Researcher: The target is the bacterial cell division ATP-binding protein FtsE.

Target sequence: MIQFKKVSKSFGTIKALEEVSFEVGKGEFVYITGPSGAGKTTLLKLILREYQPDSGEIVLEGVDITKLSDEQIPEYRQKIGVVFQDFKVLPERTVRENVEVSLAVIGVAQEAWSARVGQVLKLVGLAERADLFPNQLSGGEIQRVSLARALVVNPKIILADEPTGNLDWETADSMMELFEKINKEGKTIIMATHNKVIVDKFKKRVIKLKGGKNVGKEKVHELEKEPKKEENEKGEGKMKVKVEEV

Starting minibinder: MSENERIGREIVRLARKYMGENFEKFFHVFGLGDREVAKLIKIVLDSGYRELVQRLARAIEKLANGDREAIDEIIKLIIDTIILARKIMAQ

Modelled complex:
């Protein structure tokens, strides 16, 4: 479970987030929605501790991550898998080798690689393509390599930033089904997206950002639960367009 | 701050400067930040494996001079440096 408690972040005069509060349960799949510049990427970078908030607290599994020292950050980040829209692969390495890089970089002993890499490649549907090179893959298969690299370190939470933004409609649907499969196996997923078609088709709880503020849900997804306590997380998507932010 | 620590930090600063978002998109996937990469470069330098770091520095210089093909070379060399650093730490 991750909690934002009145988190604010500014860059000079630009307020990227203003007193954002929400929580995500263990094993939950939630969207962070909003227009470009609404603060979605800033929110994810705060979870990664790439940024510190100006005020408020961020708690992951009972640990206030705003108080982690620089020496603690690498171990903390290994609990987090990240999937980006524009994933860069190593073109001179096979699919298997591209996934192995994640383990090599964090210092996992090499004798553990074969089993872990084989397991995640099977999970993402690339087991039969493990010895192929990236130029032999479709765009959707390359994005599945990105997901495998995030999963192979066995993270507690997956952060996805517009993961289907470069994919055609049918390939995007297939990728979303894969995220749902991973979520059903117990992974917590936070997905930033502005794609209303995806959000409407693959219904999950929505945390809606506008101008750096949590303005509530665009739509009730999967749960007809109570409104939030002191936050706003339900309601309808009568979202006003806000100015862009950094 | 030691000379090798300064060199490691400068290499990462320059790599970030010239690679732009390619640096973040590639290395943040692995949970590594600038300080962690700089520290791992320092470990390689302290152990006497200077040739790999020198090749990395040269690839960054190529990019600074407009050779865009050097981006992939820099990514490869940083990964190789990190892997070597991890092997050194394991001994």
């Amino acid at each position: 479970m991750i909690q934002f408690k009145k988190v604010s972040k500014s860059f000079g005069t630009i307020k990227a987030l203003e007193e954002v509060s929400f929580e995500v349960g263990k094993g939950e799949f939630v969207y962070i929605t909003g227009p470009s510049g609404a603060g979605k990427t800033t929110l994810l970078k705060l979870i990664l501790r790439e940024y510190q908030p100006d005020s408020g607290e961020i708690v992951l599994e009972g640990v206030d991550i705003t108080k982690l020292s620089d020496e603690q950050i690498p171990e903390y980040r290994q609990k987090i898998g990240v999937v980006f829209q524009d994933f860069k692969v190593l073109p001179e390495r096979t699919v298997r080798e591209n996934v192995e890089v994640s383990l090599a970089v964090i210092g996992v002993a090499q004798e553990a690689w074969s089993a872990r890499v084989g397991q995640v490649l099977k999970l993402v549907g690339l087991a039969e393509r493990a010895d192929l090179f990236p130029n032999q893959l479709s765009g959707g298969e390359i994005q599945r390599v990105s997901l495998a690299r995030a999963l192979v370190v066995n993270p507690k939470i997956i952060l996805a930033d517009e993961p289907t933004g470069n994919l055609d409609w049918e390939t995007a649907d297939s990728m979303m089904e894969l995220f749902e499969k991973i979520n059903k196996e117990g992974k917590t997923i936070i997905m930033a997206t502005h794609n209303k078609v995806i959000v409407d088709k693959f219904k999950k709880r929505v945390i809606k950002l506008k101008g750096g503020k949590n303005v509530g849900k665009e739509k009730v997804h999967e749960l007809e639960k109570e409104p939030k306590k002191e936050e706003n997380e339900k309601g309808e998507g009568k979202m006003k367009v806000k100015v862009e932010e950094v | 701050m030691s000379e090798n620590e300064r060199i490691g930090r400068e290499i990462v600063r320059l790599a970030r400067k010239y690679m732009g978002e390619n640096f973040e998109k590639f290395f943040h996937v692995f949970g590594l930040g600038d300080r962690e990469v700089a520290k791992l470069i320092k470990i390689v330098l302290d152990s006497g494996y200077r040739e790999l770091v020198q090749r990395l520095a040269r690839a960054i210089e190529k990019l600074a001079n407009g050779d865009r093909e050097a981006i992939d070379e820099i990514i490869k060399l940083i990964i190789d440096t990190i892997i070597l650093a991890r092997k050194i730490m394991a001994q």

Modeller: All structures and binding effects here are computed, and none has been tested by experiment.

Researcher: The first trial is E36->Q, in helix 3 of the binder. What happens?

Modeller: It is predicted to boost binding. Glutamine rests against target P74 just as glutamate does, but carries no charge. Elsewhere, binder H28 gains contact with target L48 and F84, and the backbone of binder L32 forms a hydrogen bond to target R77. Removing the charge may let this region settle more closely. Q36 enters the working design.

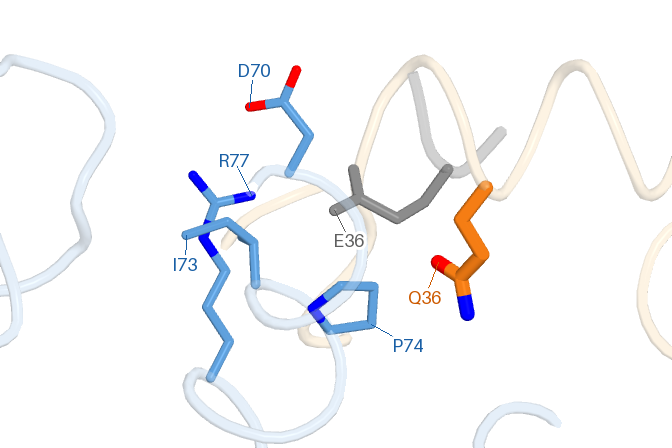
E36->Q with target D70, I73, P74 and R77, showing the old side chain in gray, the new one in orange and target residues in blue. In every panel, a dashed line is a polar contact in that particular model; a bond that most other predictions lack is treated as absent in the text.

Researcher: What about K25->I, in helix 2?

Modeller: Predicted binding is weaker. The lysine lies against target F84 and forms a salt bridge with target D86, whereas isoleucine touches target K88 instead. Binder E24, V29 and L32 also lose their respective contacts with target E50, F84 and R77. A short, branched hydrocarbon probably cannot replace lysine's reach and charge.

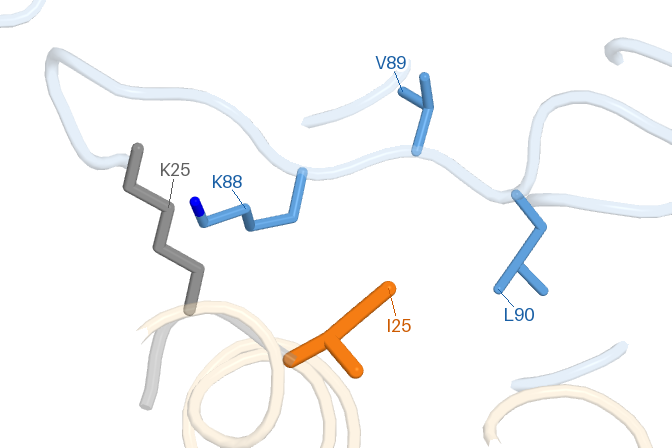
K25->I, with the old binder laid onto the new pose, beside target K88, V89 and L90.

Researcher: And an aromatic ring there, K25->F?

Modeller: That is also predicted to diminish binding. The ring meets target F87 and K88 in place of F84 and D86, and binder V29 loses contact with F84. Both hydrophobic replacements give up the salt bridge, which suggests that the positive charge matters. K25 stays.

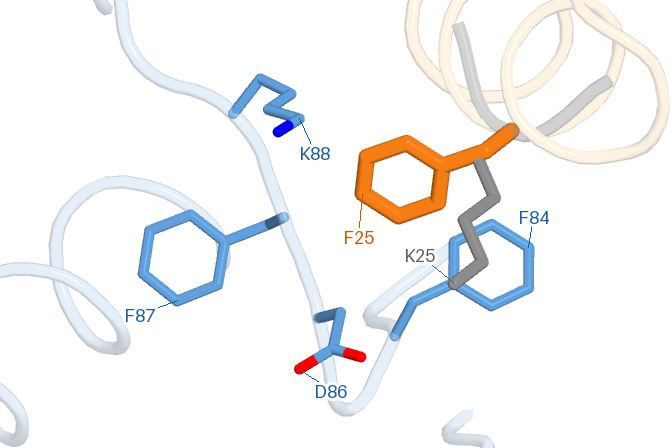
K25->F with target F84, D86, F87 and K88.

Researcher: How does Q36->N compare with the working design?

Modeller: Predicted affinity decreases. Asparagine still touches target P74, but binder V29 comes away from target F84. Since asparagine is one methylene shorter, I infer that this position prefers both a neutral side chain and glutamine's length. Q36 is kept.

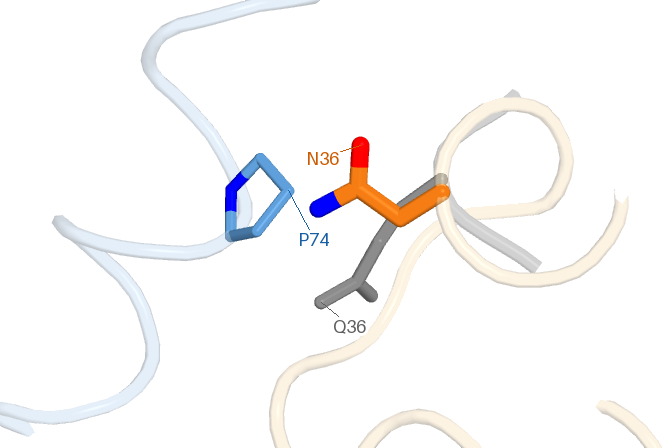
Q36->N beside target P74.

Researcher: What does V29->Y do in helix 2?

Modeller: It is predicted to be deleterious. Valine nestles against target F84 and F87, while tyrosine retains only F87. Binder H28 also loses F84, and the hydrogen bond from binder L32 to target R77 disappears. The larger ring may keep its neighbors from seating properly, so V29 remains.

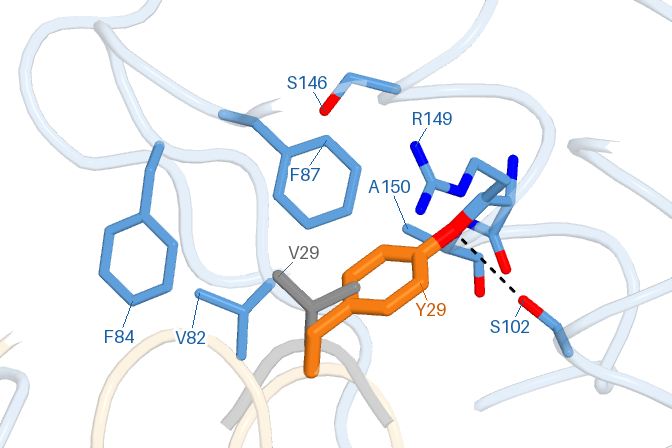
V29->Y among target residues including V82, F84, F87 and R149.

Researcher: And L32->Y, in the loop after helix 2?

Modeller: This variant is predicted to bind much more weakly. Leucine contacts target V105 while its backbone bonds to target R77. Tyrosine keeps V105 and hydrogen bonds to its backbone, but loses R77. Binder K25 and H28 both leave target F84, H28 also leaves target L48, and binder E21 approaches the like charge of target D86. New contacts from binder V29 and R86 apparently cannot compensate for disturbing helix 2. The working design keeps L32.

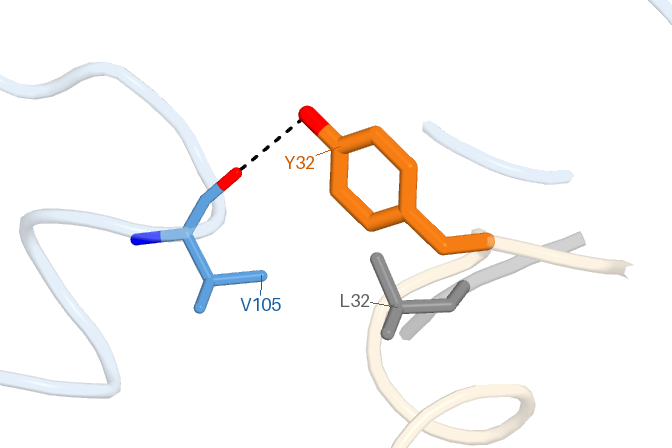
L32->Y beside target V105.

Researcher: What is the effect of F30->D, in helix 2?

Modeller: Predicted affinity decreases sharply. Phenylalanine covers target V101, S102 and V105, a largely nonpolar patch on a helix. With aspartate, the binder cannot be placed reliably, so its new contacts are unknown. A small, charged group is probably a poor match for that surface, because burying it means stripping away its water. The substitution is dropped.

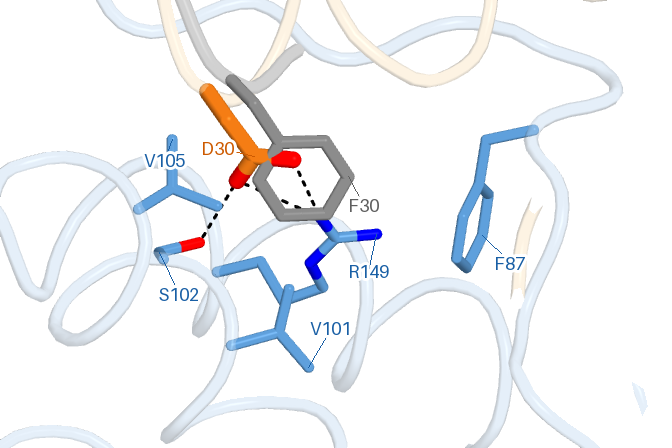
F30->D with target F87, V101, S102, V105 and R149.

Researcher: How does E24->Q fare, earlier in that helix?

Modeller: It is predicted to diminish binding. The glutamate sits against target E50 despite their like charges. Glutamine keeps that contact and forms hydrogen bonds to target K45 and E50, so the local chemistry does not explain the result. The cost may lie elsewhere: binder H28 loses target L48 and F84, and binder L32 loses its bond to target R77. E24 is retained.

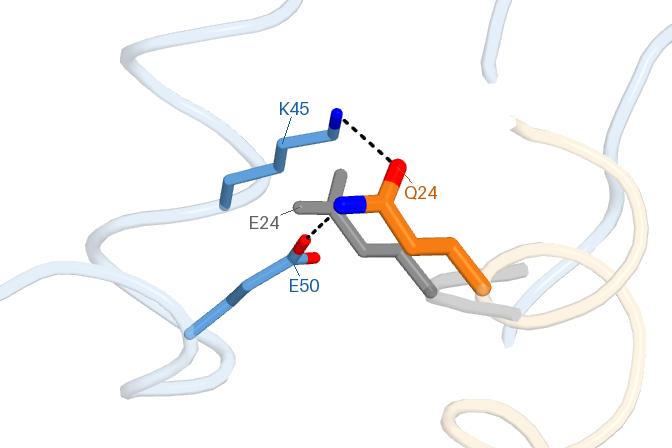
E24->Q with target K45 and E50.

Researcher: What about R35->S, in helix 3?

Modeller: Predicted binding is weaker. Arginine lies along target D70 and forms a salt bridge with it, while serine makes no lasting contact with the target. Both length and positive charge seem useful for reaching this acidic spot, and R35 stays.

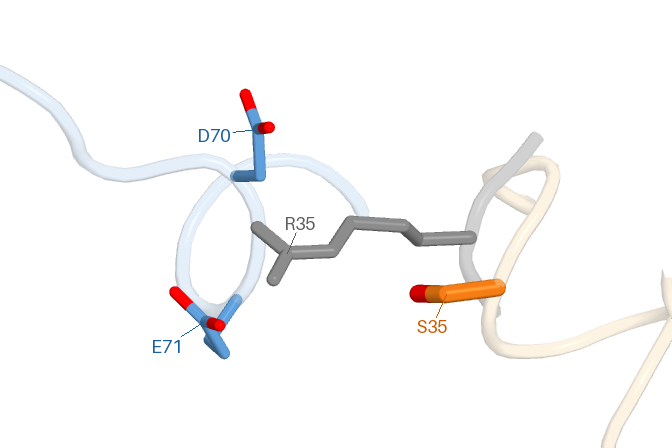
R35->S with target D70 and E71.

Researcher: Back at position 30, what does F30->Y do?

Modeller: It is predicted to boost binding greatly. Tyrosine preserves the ring's contacts with target V101, S102 and V105 and also reaches target R149. Binder V29 gains R149 too, and binder K25 and F26 gain target F87, although binder L32 loses V105. Taken with the aspartate trial, this suggests that the site needs a ring over its nonpolar part and welcomes a polar tip. Y30 joins Q36 in the working design.

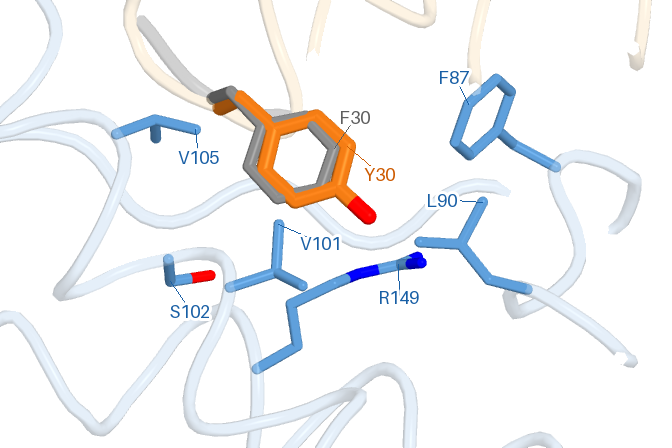
F30->Y with target F87, L90, V101, S102, V105 and R149.

Researcher: And F27->I, also in helix 2?

Modeller: Predicted affinity increases. Phenylalanine only grazes target R77, and isoleucine only brushes target E50 and R77, so direct contact explains little. However, salt bridges appear between binder R16 and target E50, and between binder E24 and target K45. The smaller side chain may help indirectly by letting those charges pair. I27 is carried forward.

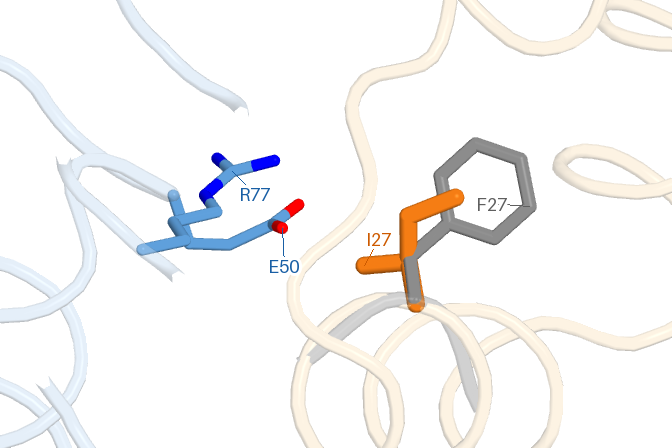
F27->I with target E50 and R77.

Researcher: What happens next door with F26->L?

Modeller: It is predicted to be neutral. Leucine leans on target F87 as phenylalanine does, so a nonpolar side chain seems sufficient without being aromatic. Binder R35 gains contact with target E71, and binder R86 with target V105, to no clear advantage. The working design keeps F26.

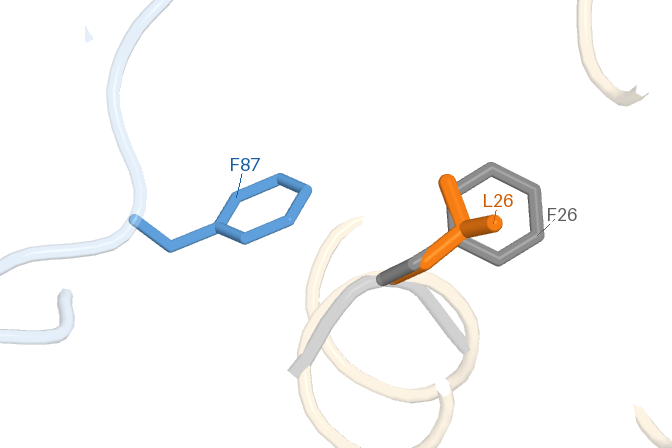
F26->L beside target F87.

Researcher: And F26->Y?

Modeller: Predicted binding is much weaker. Tyrosine keeps target F87, adds target K88, and hydrogen bonds to the target backbone at D86 and K88. Binder L32 regains target V105, but binder K25 loses F87 and binder H28 loses target L48 and F84. Satisfying the hydroxyl, which phenylalanine and leucine both lack, may pull helix 2 out of position. F26 stays again.

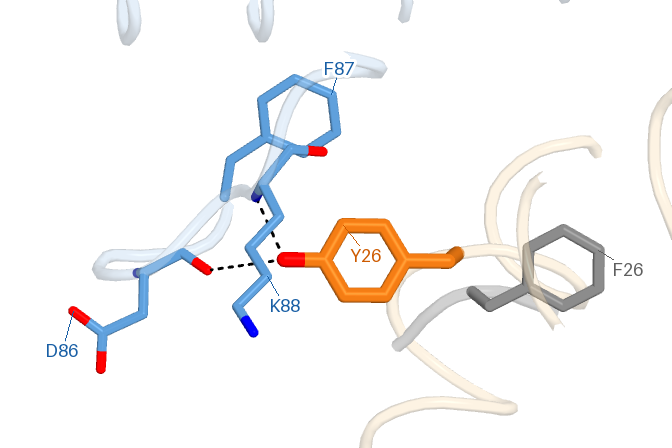
F26->Y with target D86, F87 and K88.

Researcher: Over in helix 5, how does I82->V compare?

Modeller: Predicted affinity is essentially unchanged. Either side chain touches target V105, and the surrounding contacts hold. Isoleucine's extra carbon appears to contribute little, but with nothing gained, I82 remains.

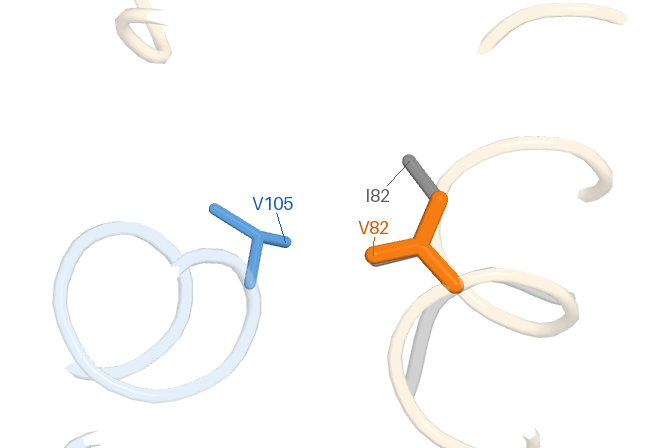
I82->V beside target V105.

Researcher: What does H28->Y do in helix 2?

Modeller: This substitution is predicted to be neutral as well. Like histidine, tyrosine lies against target L48, E50, R77 and F84 and hydrogen bonds to E50. It adds target V82, while binder E24 loses its close fit against E50. Either polar ring seems able to fill the role, and H28 is kept.

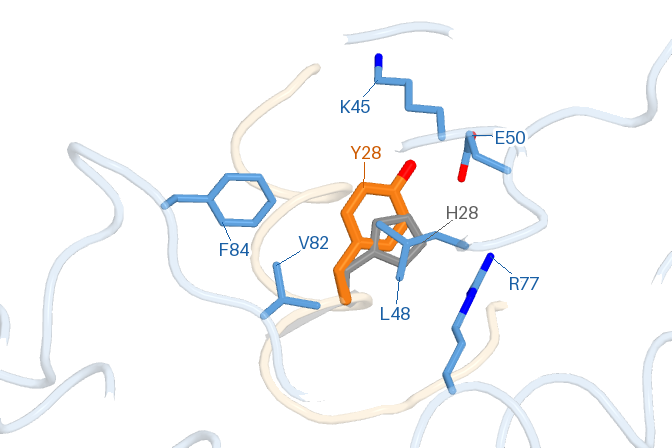
H28->Y with target K45, L48, E50, R77, V82 and F84.

Researcher: Which design is best overall?

Modeller: The one carrying F27->I/F30->Y/E36->Q. It is predicted to bind much more tightly than the starting design, and its interface is modeled with confidence.

Its sequence is: MSENERIGREIVRLARKYMGENFEKFIHVYGLGDRQVAKLIKIVLDSGYRELVQRLARAIEKLANGDREAIDEIIKLIIDTIILARKIMAQ

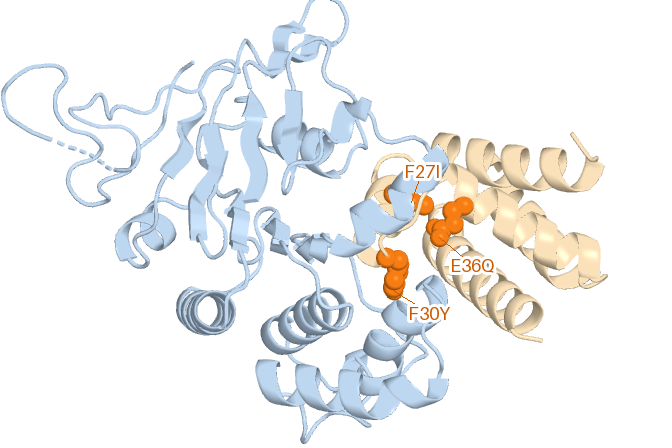
The whole final complex, with the target in pale blue, the binder in pale orange and binder side chains I27, Y30 and Q36 as orange spheres.

Researcher: So what does this target want from a binder?

Modeller: The predictions favor an interface centered on binder helix 2. They prefer tyrosine at 30 against target V101, S102, V105 and R149, and compact valine at 29 against target F84 and F87. Position 26 suits a nonpolar side chain, 28 a ring that can hydrogen bond, and 27 isoleucine over phenylalanine. Beyond that helix, they favor leucine at 32, its backbone bonded to target R77, and glutamine at 36 beside target P74.

Around this core, they favor complementary charges: binder K25 with target D86, binder R35 with target D70 and, on less direct evidence, binder R16 and E24 with target E50 and K45. In the model, helix 5 lays I75, I79, I82 and I83 across target F87, L90, V101, A104 and V105, while binder D80 pairs with target R93 and binder R86 bonds to the V105 backbone. Of that helix's positions, only 82 is varied here, and it tolerates valine.

The predictions disfavor aspartate at 30, tyrosine at 26, 29 or 32, a shorter amide at 36, and loss of charge at 24, 25 or 35. They also caution against adding a hydrogen bond when it comes with poorer packing of helix 2 against target L48 and F84.